Designing a minibinder for a Lachnospiraceae acyl carrier protein

The chemical problem on this acyl carrier protein from Lachnospiraceae is that greasy and acidic side chains share one small surface. Leucine, isoleucine and valine sit on the same helix as several glutamates, so a binder has to cover hydrocarbon without leaving charges stranded away from water. All structures and outcomes here are predictions from a structural model, unverified by experiment.

The target: MILDDIKEIINETFKINKEIIEMGTPLYNGGLNLNSIQLLELTVSIEEYYEKEFNPDDLTEENFSNVEKLCQLIEEKLL

The starting 70-residue binder: NNFFFSKEVIIEARRLLREARRVLRQIPDKAERERKEAIYEEFLSERGGSPENDSEEIIEDFKKLLKKLQ

Predicted complex (target, then binder):
Amino acid sequence: MILDDIKEIINETFKINKEIIEMGTPLYNGGLNLNSIQLLELTVSIEEYYEKEFNPDDLTEENFSNVEKLCQLIEEKLL
Amino acid sequence: NNFFFSKEVIIEARRLLREARRVLRQIPDKAERERKEAIYEEFLSERGGSPENDSEEIIEDFKKLLKKLQ
Repeated sequence: MILDDIKEIINETFKINKEIIEMGTPLYNGGLNLNSIQLLELTVSIEEYYEKEFNPDDLTEENFSNVEKLCQLIEEKLL
Repeated sequence: NNFFFSKEVIIEARRLLREARRVLRQIPDKAERERKEAIYEEFLSERGGSPENDSEEIIEDFKKLLKKLQ
């Protein structure tokens, strides 16, 4: 499942406990509180995991607002 | 995208991040790799978080990071 993959990726990238990661968890401005550089690092980690690159036009505040939005983006663009 | 960087900055920063990660993975000595990984992680936590960061300044900061890792 994409959610399980994302939990593992976030844990490996940032050492954040997987148990606090849920579909509604914000990635920034609350929740995981990632800064913009860390969000970019997360995109690279995801791209390495799925072996496919995001179109930069899809790297938006809305698409990275929370875990659910990120999972939807991955399903639509990387799978 | 105002929260992330411009498309041009995203492309270049992504390239530099990938290179940094590649350099770190290639360090054979565990103690040295861990020391350099700490430099990398500190950079990420200290440099980000400002939506008004100058695009040119950020790219230059990534280049300086790469020099520290090599």

At the start, the binder's N-terminal loop lays Phe4 against target Leu39, Leu59, Thr60 and Phe64. Its first helix presents Arg14, Arg18, Arg21 and Arg25 to the glutamates, while its second and third helices reach the area around target Asn35, Ile37 and Glu41. Each step mutates the best binder so far, the parent, and is compared with it.

Introducing Phe4→Arg/Ile11→Pro/Arg21→His/Tyr40→Asp lowers predicted affinity sharply. The model cannot place this variant reliably, so there are no new contacts to read. Charge in a hydrophobic patch, proline in a helix, the loss of a salt-bridging arginine and an acid beside target Glu41 are all plausible causes.

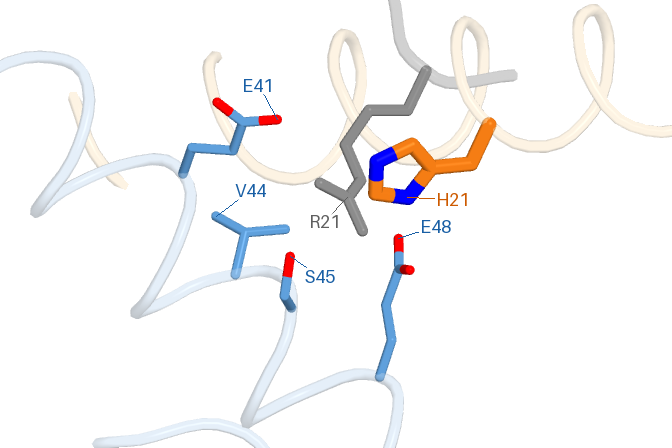
Arg21→His near target Glu41, Val44, Ser45 and Glu48, with the old side chain gray, the new one orange and target residues blue. These views use one predicted model apiece and draw its polar contacts as dashes; only those that persist from model to model count as bonds in the text.

For the Phe3→Asn/Arg14→Tyr/Leu44→Ala variant, modelled affinity falls relative to the parent. Binder Asn3 gives up the ring's packing against target Tyr28, Ser36 and Leu39, and binder Ala44 hardly reaches the surface. On the first helix, Tyr14 packs and hydrogen-bonds, but cannot replace arginine's salt bridges to target Glu47 and Glu53. The starting design remains the parent.

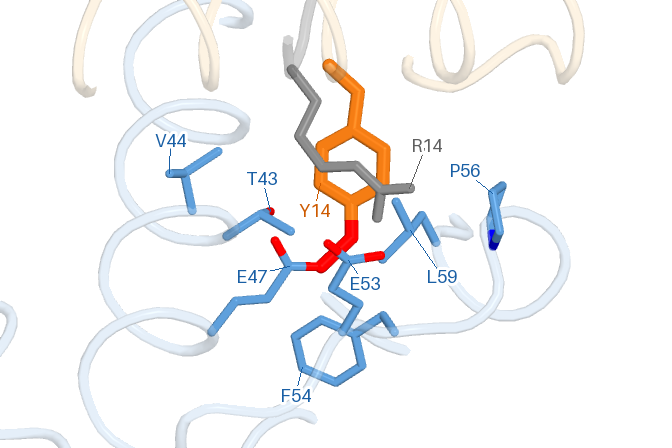
Arg14→Tyr among target Thr43, Val44, Glu47, Glu53 and Leu59.

Next comes Ala13→Val/Glu41→Arg/Leu44→Gln/Ser45→Ala. Predicted affinity: greatly improved. Binder Val13 rests on target Leu40, which alanine only grazed. On the second helix, Gln44 keeps the backbone hydrogen bond to target Asn35, adds packing against Ile37 and hydrogen-bonds to target Glu41; its hydrocarbon stem and amide tip seem to suit this mixed surface. Binder Ala45 also bonds to target Asn35 through its backbone, and Arg41 may help by replacing a negative charge near an acidic protein. All four carry forward and share the credit.

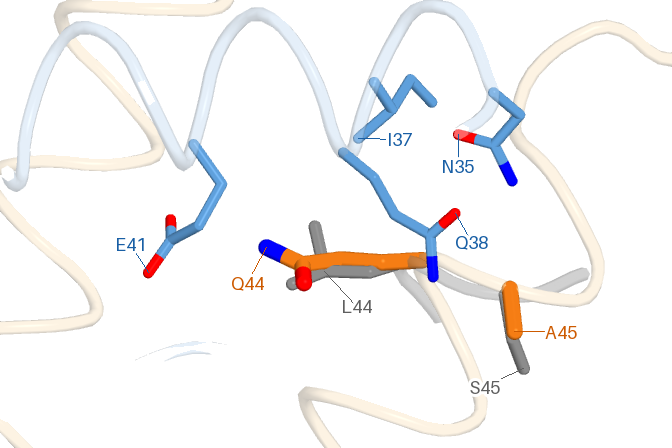
Leu44→Gln/Ser45→Ala beside target Asn35, Ile37, Gln38 and Glu41.

Putting Lys7→Arg/Arg25→Leu/Ile58→Ser into this new parent lowers computed affinity a great deal. Binder Arg7 preserves the salt bridge to target Asp57, but Leu25 forfeits the one to target Glu48. Binder position 58 only brushes the target either way, so any cost of serine may lie in the binder's own folding, which the contacts do not reveal.

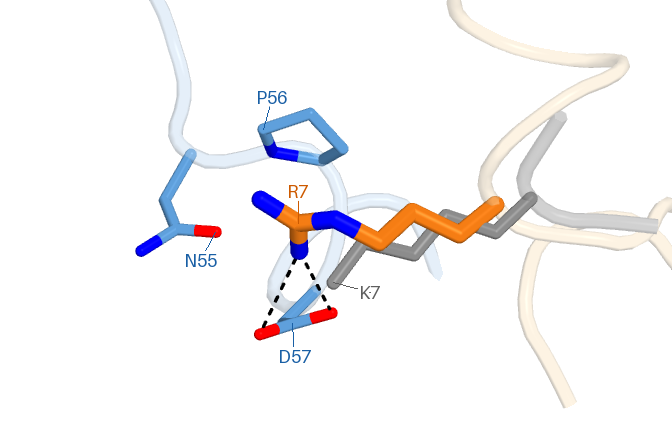
Lys7→Arg near target Asn55, Pro56 and Asp57.

With Phe3→Gln/Arg14→Lys/Arg47→Asn, expected affinity falls. In the parent, the loop has shifted so that Phe3 covers target Leu39, Leu40, Leu59 and Phe64; glutamine trades that for a hydrogen bond to the backbone of target Pro56. Binder Lys14 still pairs with target Glu47 but covers less surface, and binder Asn47 lets go of target Ile37. Lost hydrophobic burial is the likely common thread.

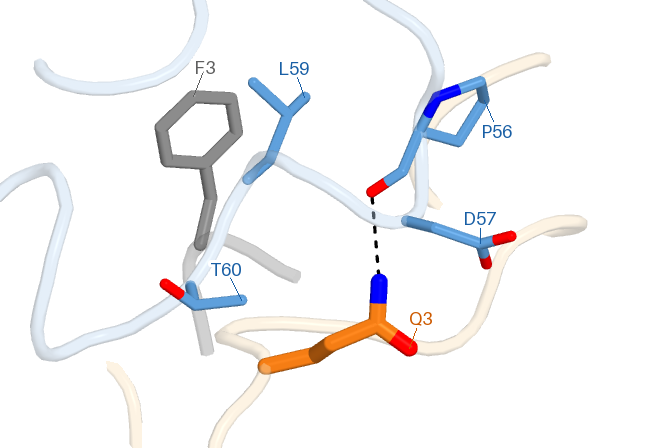
Phe3→Gln near target Pro56, Asp57, Leu59 and Thr60, with the old binder laid onto the new pose.

The next step is Arg41→Lys/Arg47→Gln, and predicted affinity is maintained. Binder Lys41 gains a salt bridge to target Glu41 and a hydrogen bond to the target's Thr13 backbone, while binder Gln47 stays against target Ile37. Contacts around binder Arg14 rearrange too, perhaps offsetting the gains. The parent is kept.

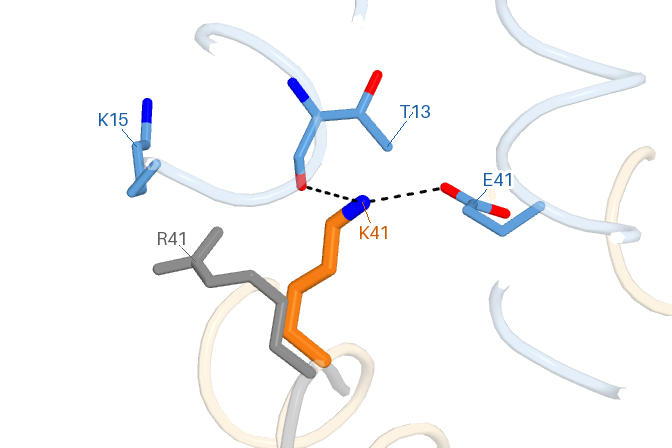
Arg41→Lys with target Thr13, Lys15 and Glu41.

Introducing Asn2→Ala/Phe4→Pro raises modelled affinity. Both loop residues have only glancing contacts in the parent. Now Ala2 nestles against target Tyr28 and Glu61 and makes a backbone hydrogen bond to target Ser36, on which Pro4 also rests. Proline restricts the backbone and may steady the loop around binder Phe3, though its effect is not isolated. Both mutations carry forward.

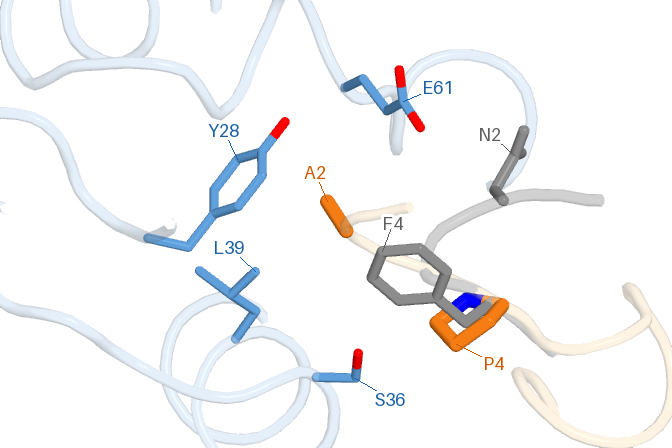
Asn2→Ala/Phe4→Pro by target Tyr28, Ser36, Leu39 and Glu61, with the old binder laid onto the new pose.

For Arg18→Gln/Arg21→Met, computed affinity drops below the parent's. Both first-helix replacements still touch target Val44, but the salt bridges to target Glu41, Glu47 and Glu48 from these positions disappear, along with a hydrogen bond to Ser45. Packing alone appears insufficient on this acidic stretch.

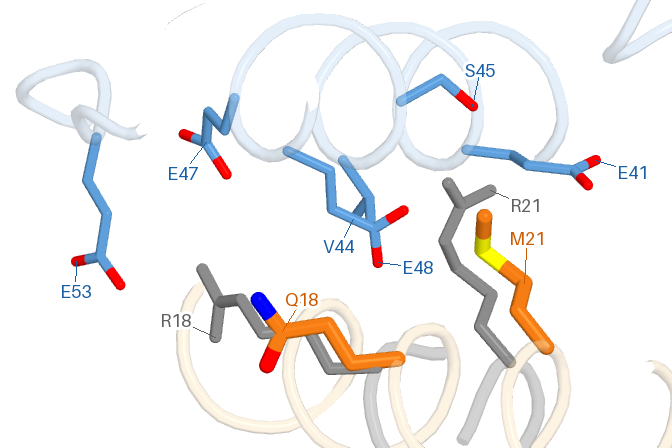
Arg18→Gln/Arg21→Met facing target Glu41, Val44, Glu47 and Glu48.

Then comes Arg14→Met/Tyr40→His/Ile58→Leu. Predicted affinity: improved. Binder Met14 surrenders the salt bridge to target Glu47 and lies across target Leu40, Thr43 and Val44, a largely nonpolar spot that plausibly suits a flexible, uncharged chain. On the third helix, Leu58 reaches target Ile37, and binder Arg41 settles against target Phe14. Binder His40 loses tyrosine's hydrogen bond to target Glu41, so it may be a passenger. This variant becomes the parent.

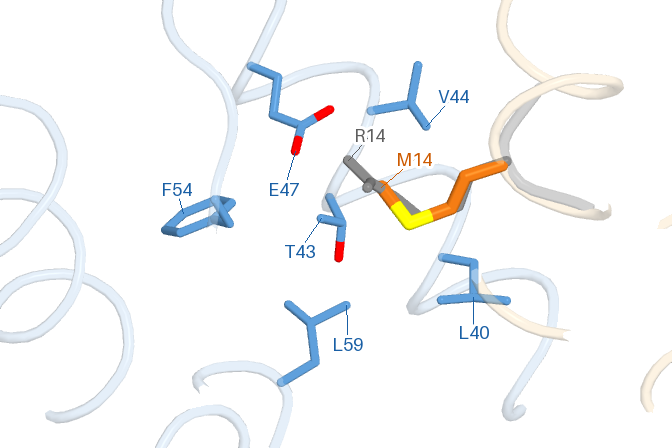
Arg14→Met over target Leu40, Thr43, Val44 and Glu47.

Adding Gly49→Ser/Asn53→Ile/Lys67→Ala leaves expected affinity about where it was. Binder position 49 only skims target Asn35, and the other two have no lasting contact before or after, which fits the lack of effect. None is retained.

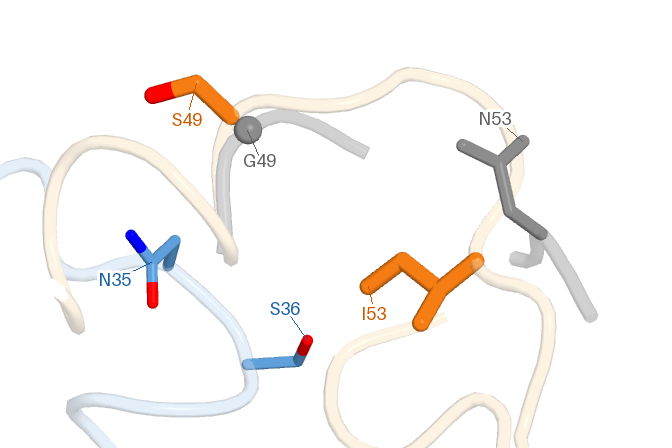
Gly49→Ser/Asn53→Ile with target Asn35 and Ser36.

In the Phe3→Leu/Arg18→Ala/Arg41→Glu/Leu58→Ile variant, modelled affinity falls. Binder Leu3 stays on the hydrophobic patch but misses target Leu39 and Thr60. Binder Ala18 cannot pair with target Glu47, and binder Glu41 and Ile58 both lose touch with the target. With losses in the loop and on every helix, no single mutation can be blamed.

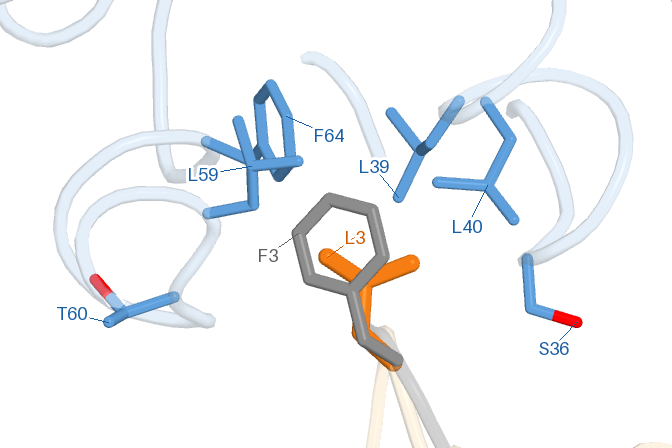
Phe3→Leu among target Leu39, Leu40, Leu59, Thr60 and Phe64.

Next is Ala2→Val/Leu17→Tyr/Gln44→Phe, and predicted affinity is much worse. Binder Phe44 keeps contact with target Ile37 but loses the hydrogen bonds to target Asn35 and Glu41. Binder Tyr17 bonds to that glutamate while leaving target Leu40, and binder Arg21 loses its salt bridge to the same glutamate. Binder Val2 moves its backbone bond from target Ser36 to Glu61. The bulky rings may be disrupting a closely fitted polar network.

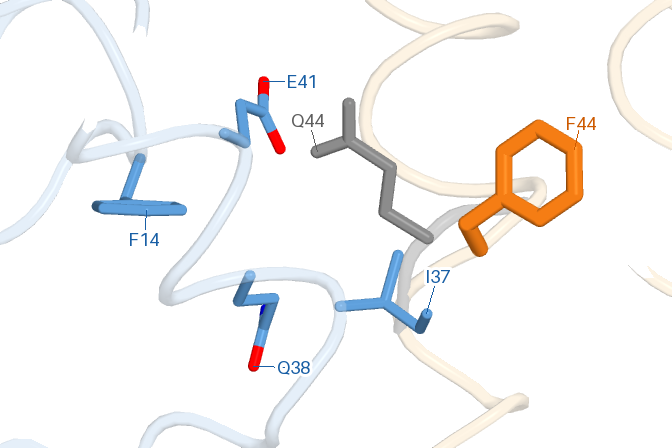
Gln44→Phe beside target Phe14, Ile37, Gln38 and Glu41.

Introducing Val13→Ile/Leu58→Met/Phe62→Leu keeps computed affinity roughly level. Binder Ile13 holds target Leu40 and adds Ile37, which binder Met58 still touches and Leu62 no longer does. Hydrophobic coverage here seems open to redistribution. The parent stays.

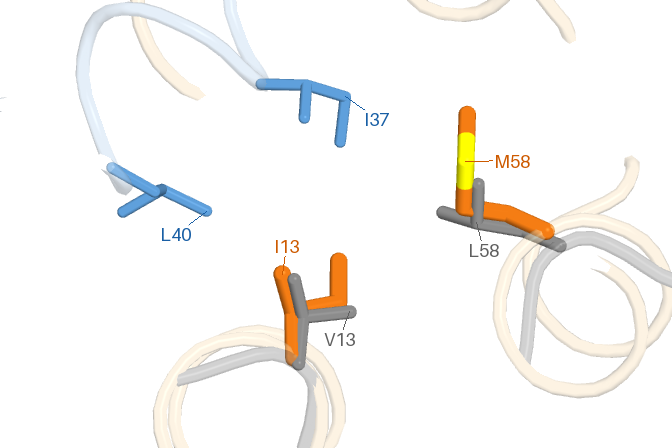
Val13→Ile/Leu58→Met around target Ile37 and Leu40.

For Met14→Arg/Gln44→Leu/Leu69→Val, expected affinity declines. Binder Arg14 recovers its salt bridge to target Glu47 but uncovers Leu40 and Thr43. Binder Leu44 packs as glutamine did, minus the hydrogen bond to target Glu41, and Val69 makes no lasting contact. This supports methionine and glutamine as a pair without separating their contributions.

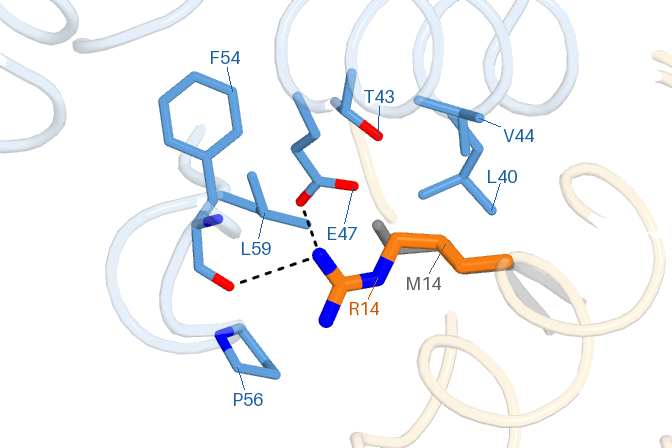
Met14→Arg near target Leu40, Thr43, Val44, Glu47 and Phe54.

Now take Glu37→Lys/Arg47→Glu. Predicted affinity: maintained. Neither second-helix position holds the target steadily in the parent, and afterwards binder Glu47 merely grazes target Ile37. These opposite charge reversals may be too peripheral to matter, or may cancel. Neither is kept.

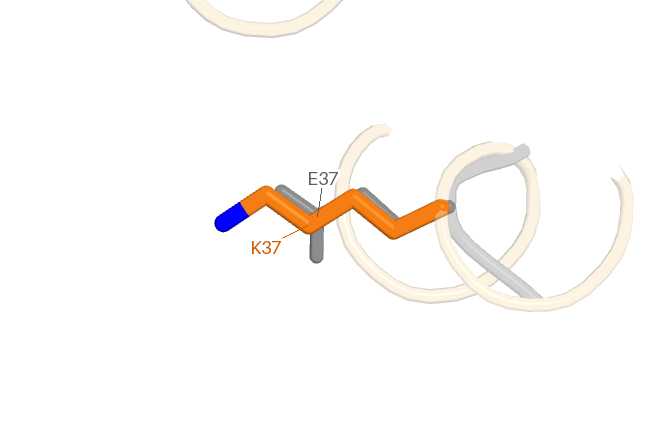
Binder Glu37→Lys, with no target residue close enough to draw.

Making Phe3→Leu/Arg41→Lys/Arg47→Leu lowers modelled affinity. Binder Leu3 this time misses target Leu59, and its neighbors Ala2 and Pro4 release target Ser36, as in the earlier Leu3 variant. Binder Lys41 leaves target Phe14 and Lys15, while binder Leu47 adds little. The repeated loop shift suggests that the phenyl ring helps position its neighbors.

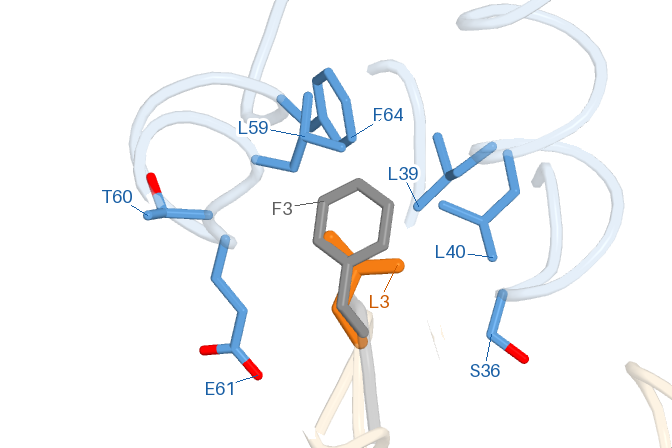
Phe3→Leu with target Ser36, Leu39, Leu40, Leu59 and Phe64.

For the Arg18→Ala/Arg21→Gln/Arg47→Phe/Phe62→Glu variant, computed affinity falls steeply. No trustworthy binding geometry emerges, so the explanation rests on the parent. The variant removes arginines that pair with target Glu41, Glu47 and Glu48, and puts an acid where a ring covered target Ile37; both are likely costly.

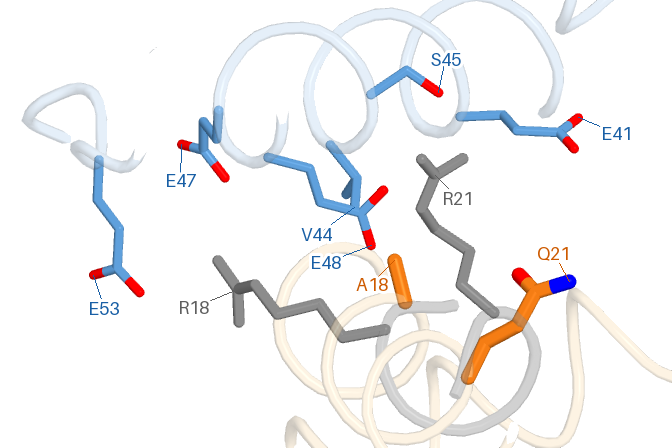
Arg18→Ala/Arg21→Gln with target Glu41, Val44, Glu47 and Glu48.

Next comes Ala2→Ile/Val13→Leu/Arg41→His/Leu58→Lys, and predicted affinity worsens. Binder Ile2 adds packing against target Leu39 but loses the backbone bond to Ser36, and binder His41 withdraws from target Phe14. Binder Leu13 and Lys58 keep their partners, although lysine brings a charge toward nonpolar target Ile37, which may carry a desolvation cost.

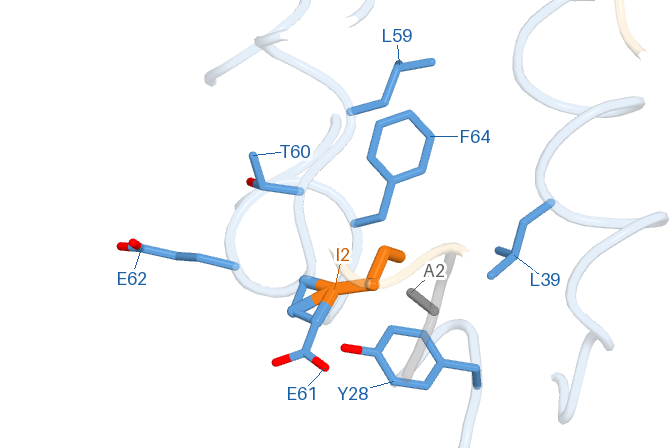
Ala2→Ile near target Tyr28, Leu39 and Glu61.

Introducing Phe3→Tyr/Ile11→Thr/Met14→Ser lowers expected affinity. Binder Tyr3 retains most of the ring's contacts and hydrogen-bonds to target Thr43, and position 11 has little contact to lose. Binder Ser14, however, is too short to cover target Leu40, Thr43 and Val44. That is the most visible loss, though the tyrosine hydroxyl could also cost something.

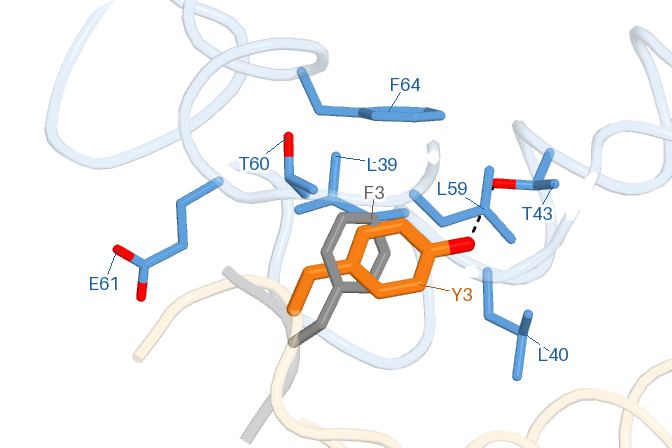
Phe3→Tyr among target Leu39, Leu40, Thr43, Leu59 and Phe64.

The best design overall is therefore the one carrying Asn2→Ala/Phe4→Pro/Ala13→Val/Arg14→Met/Tyr40→His/Glu41→Arg/Leu44→Gln/Ser45→Ala/Ile58→Leu. It is predicted to bind far better than the start, with a confidently modelled interface.

Its sequence: NAFPFSKEVIIEVMRLLREARRVLRQIPDKAERERKEAIHREFQAERGGSPENDSEELIEDFKKLLKKLQ

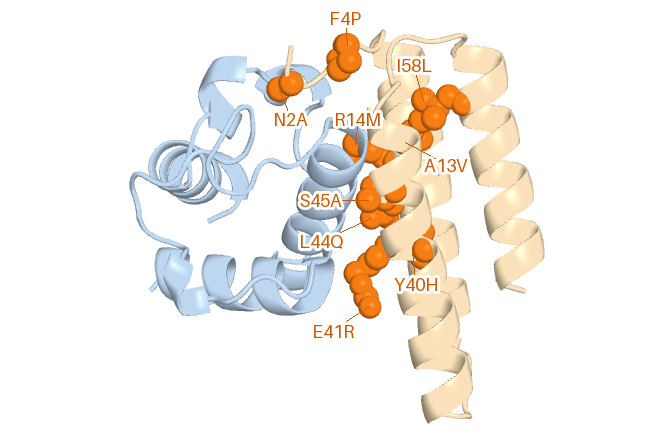
The final complex, with the target pale blue, the binder pale orange and side chains that differ from the start as orange spheres.

Because the mutations come in groups, preferences at single positions remain inferences. The predictions favor a hydrophobic center: binder Phe3 on target Leu39, Leu40, Leu59 and Phe64, flanked by compact Ala2 and Pro4 at target Ser36. Binder Val13, Met14 and Leu17 cover target Leu40, with methionine extending to Thr43 and Val44. Nonpolar residues at binder positions 58 and 62 cover target Ile37, where conservative swaps appear tolerated.

Around that center, the predictions favor arginines at binder positions 18, 21 and 25 for target Glu41, Glu47 and Glu48, and a positive residue at position 7 for target Asp57. They also favor binder Gln44, which both packs and hydrogen-bonds to target Glu41, with the backbone of positions 44 and 45 holding target Asn35. They argue against neutralizing those arginines, replacing the ring at binder position 3, shrinking position 14 or making it charged, crowding positions 17 and 44 with aromatics, and putting polar or charged side chains at positions 58 and 62.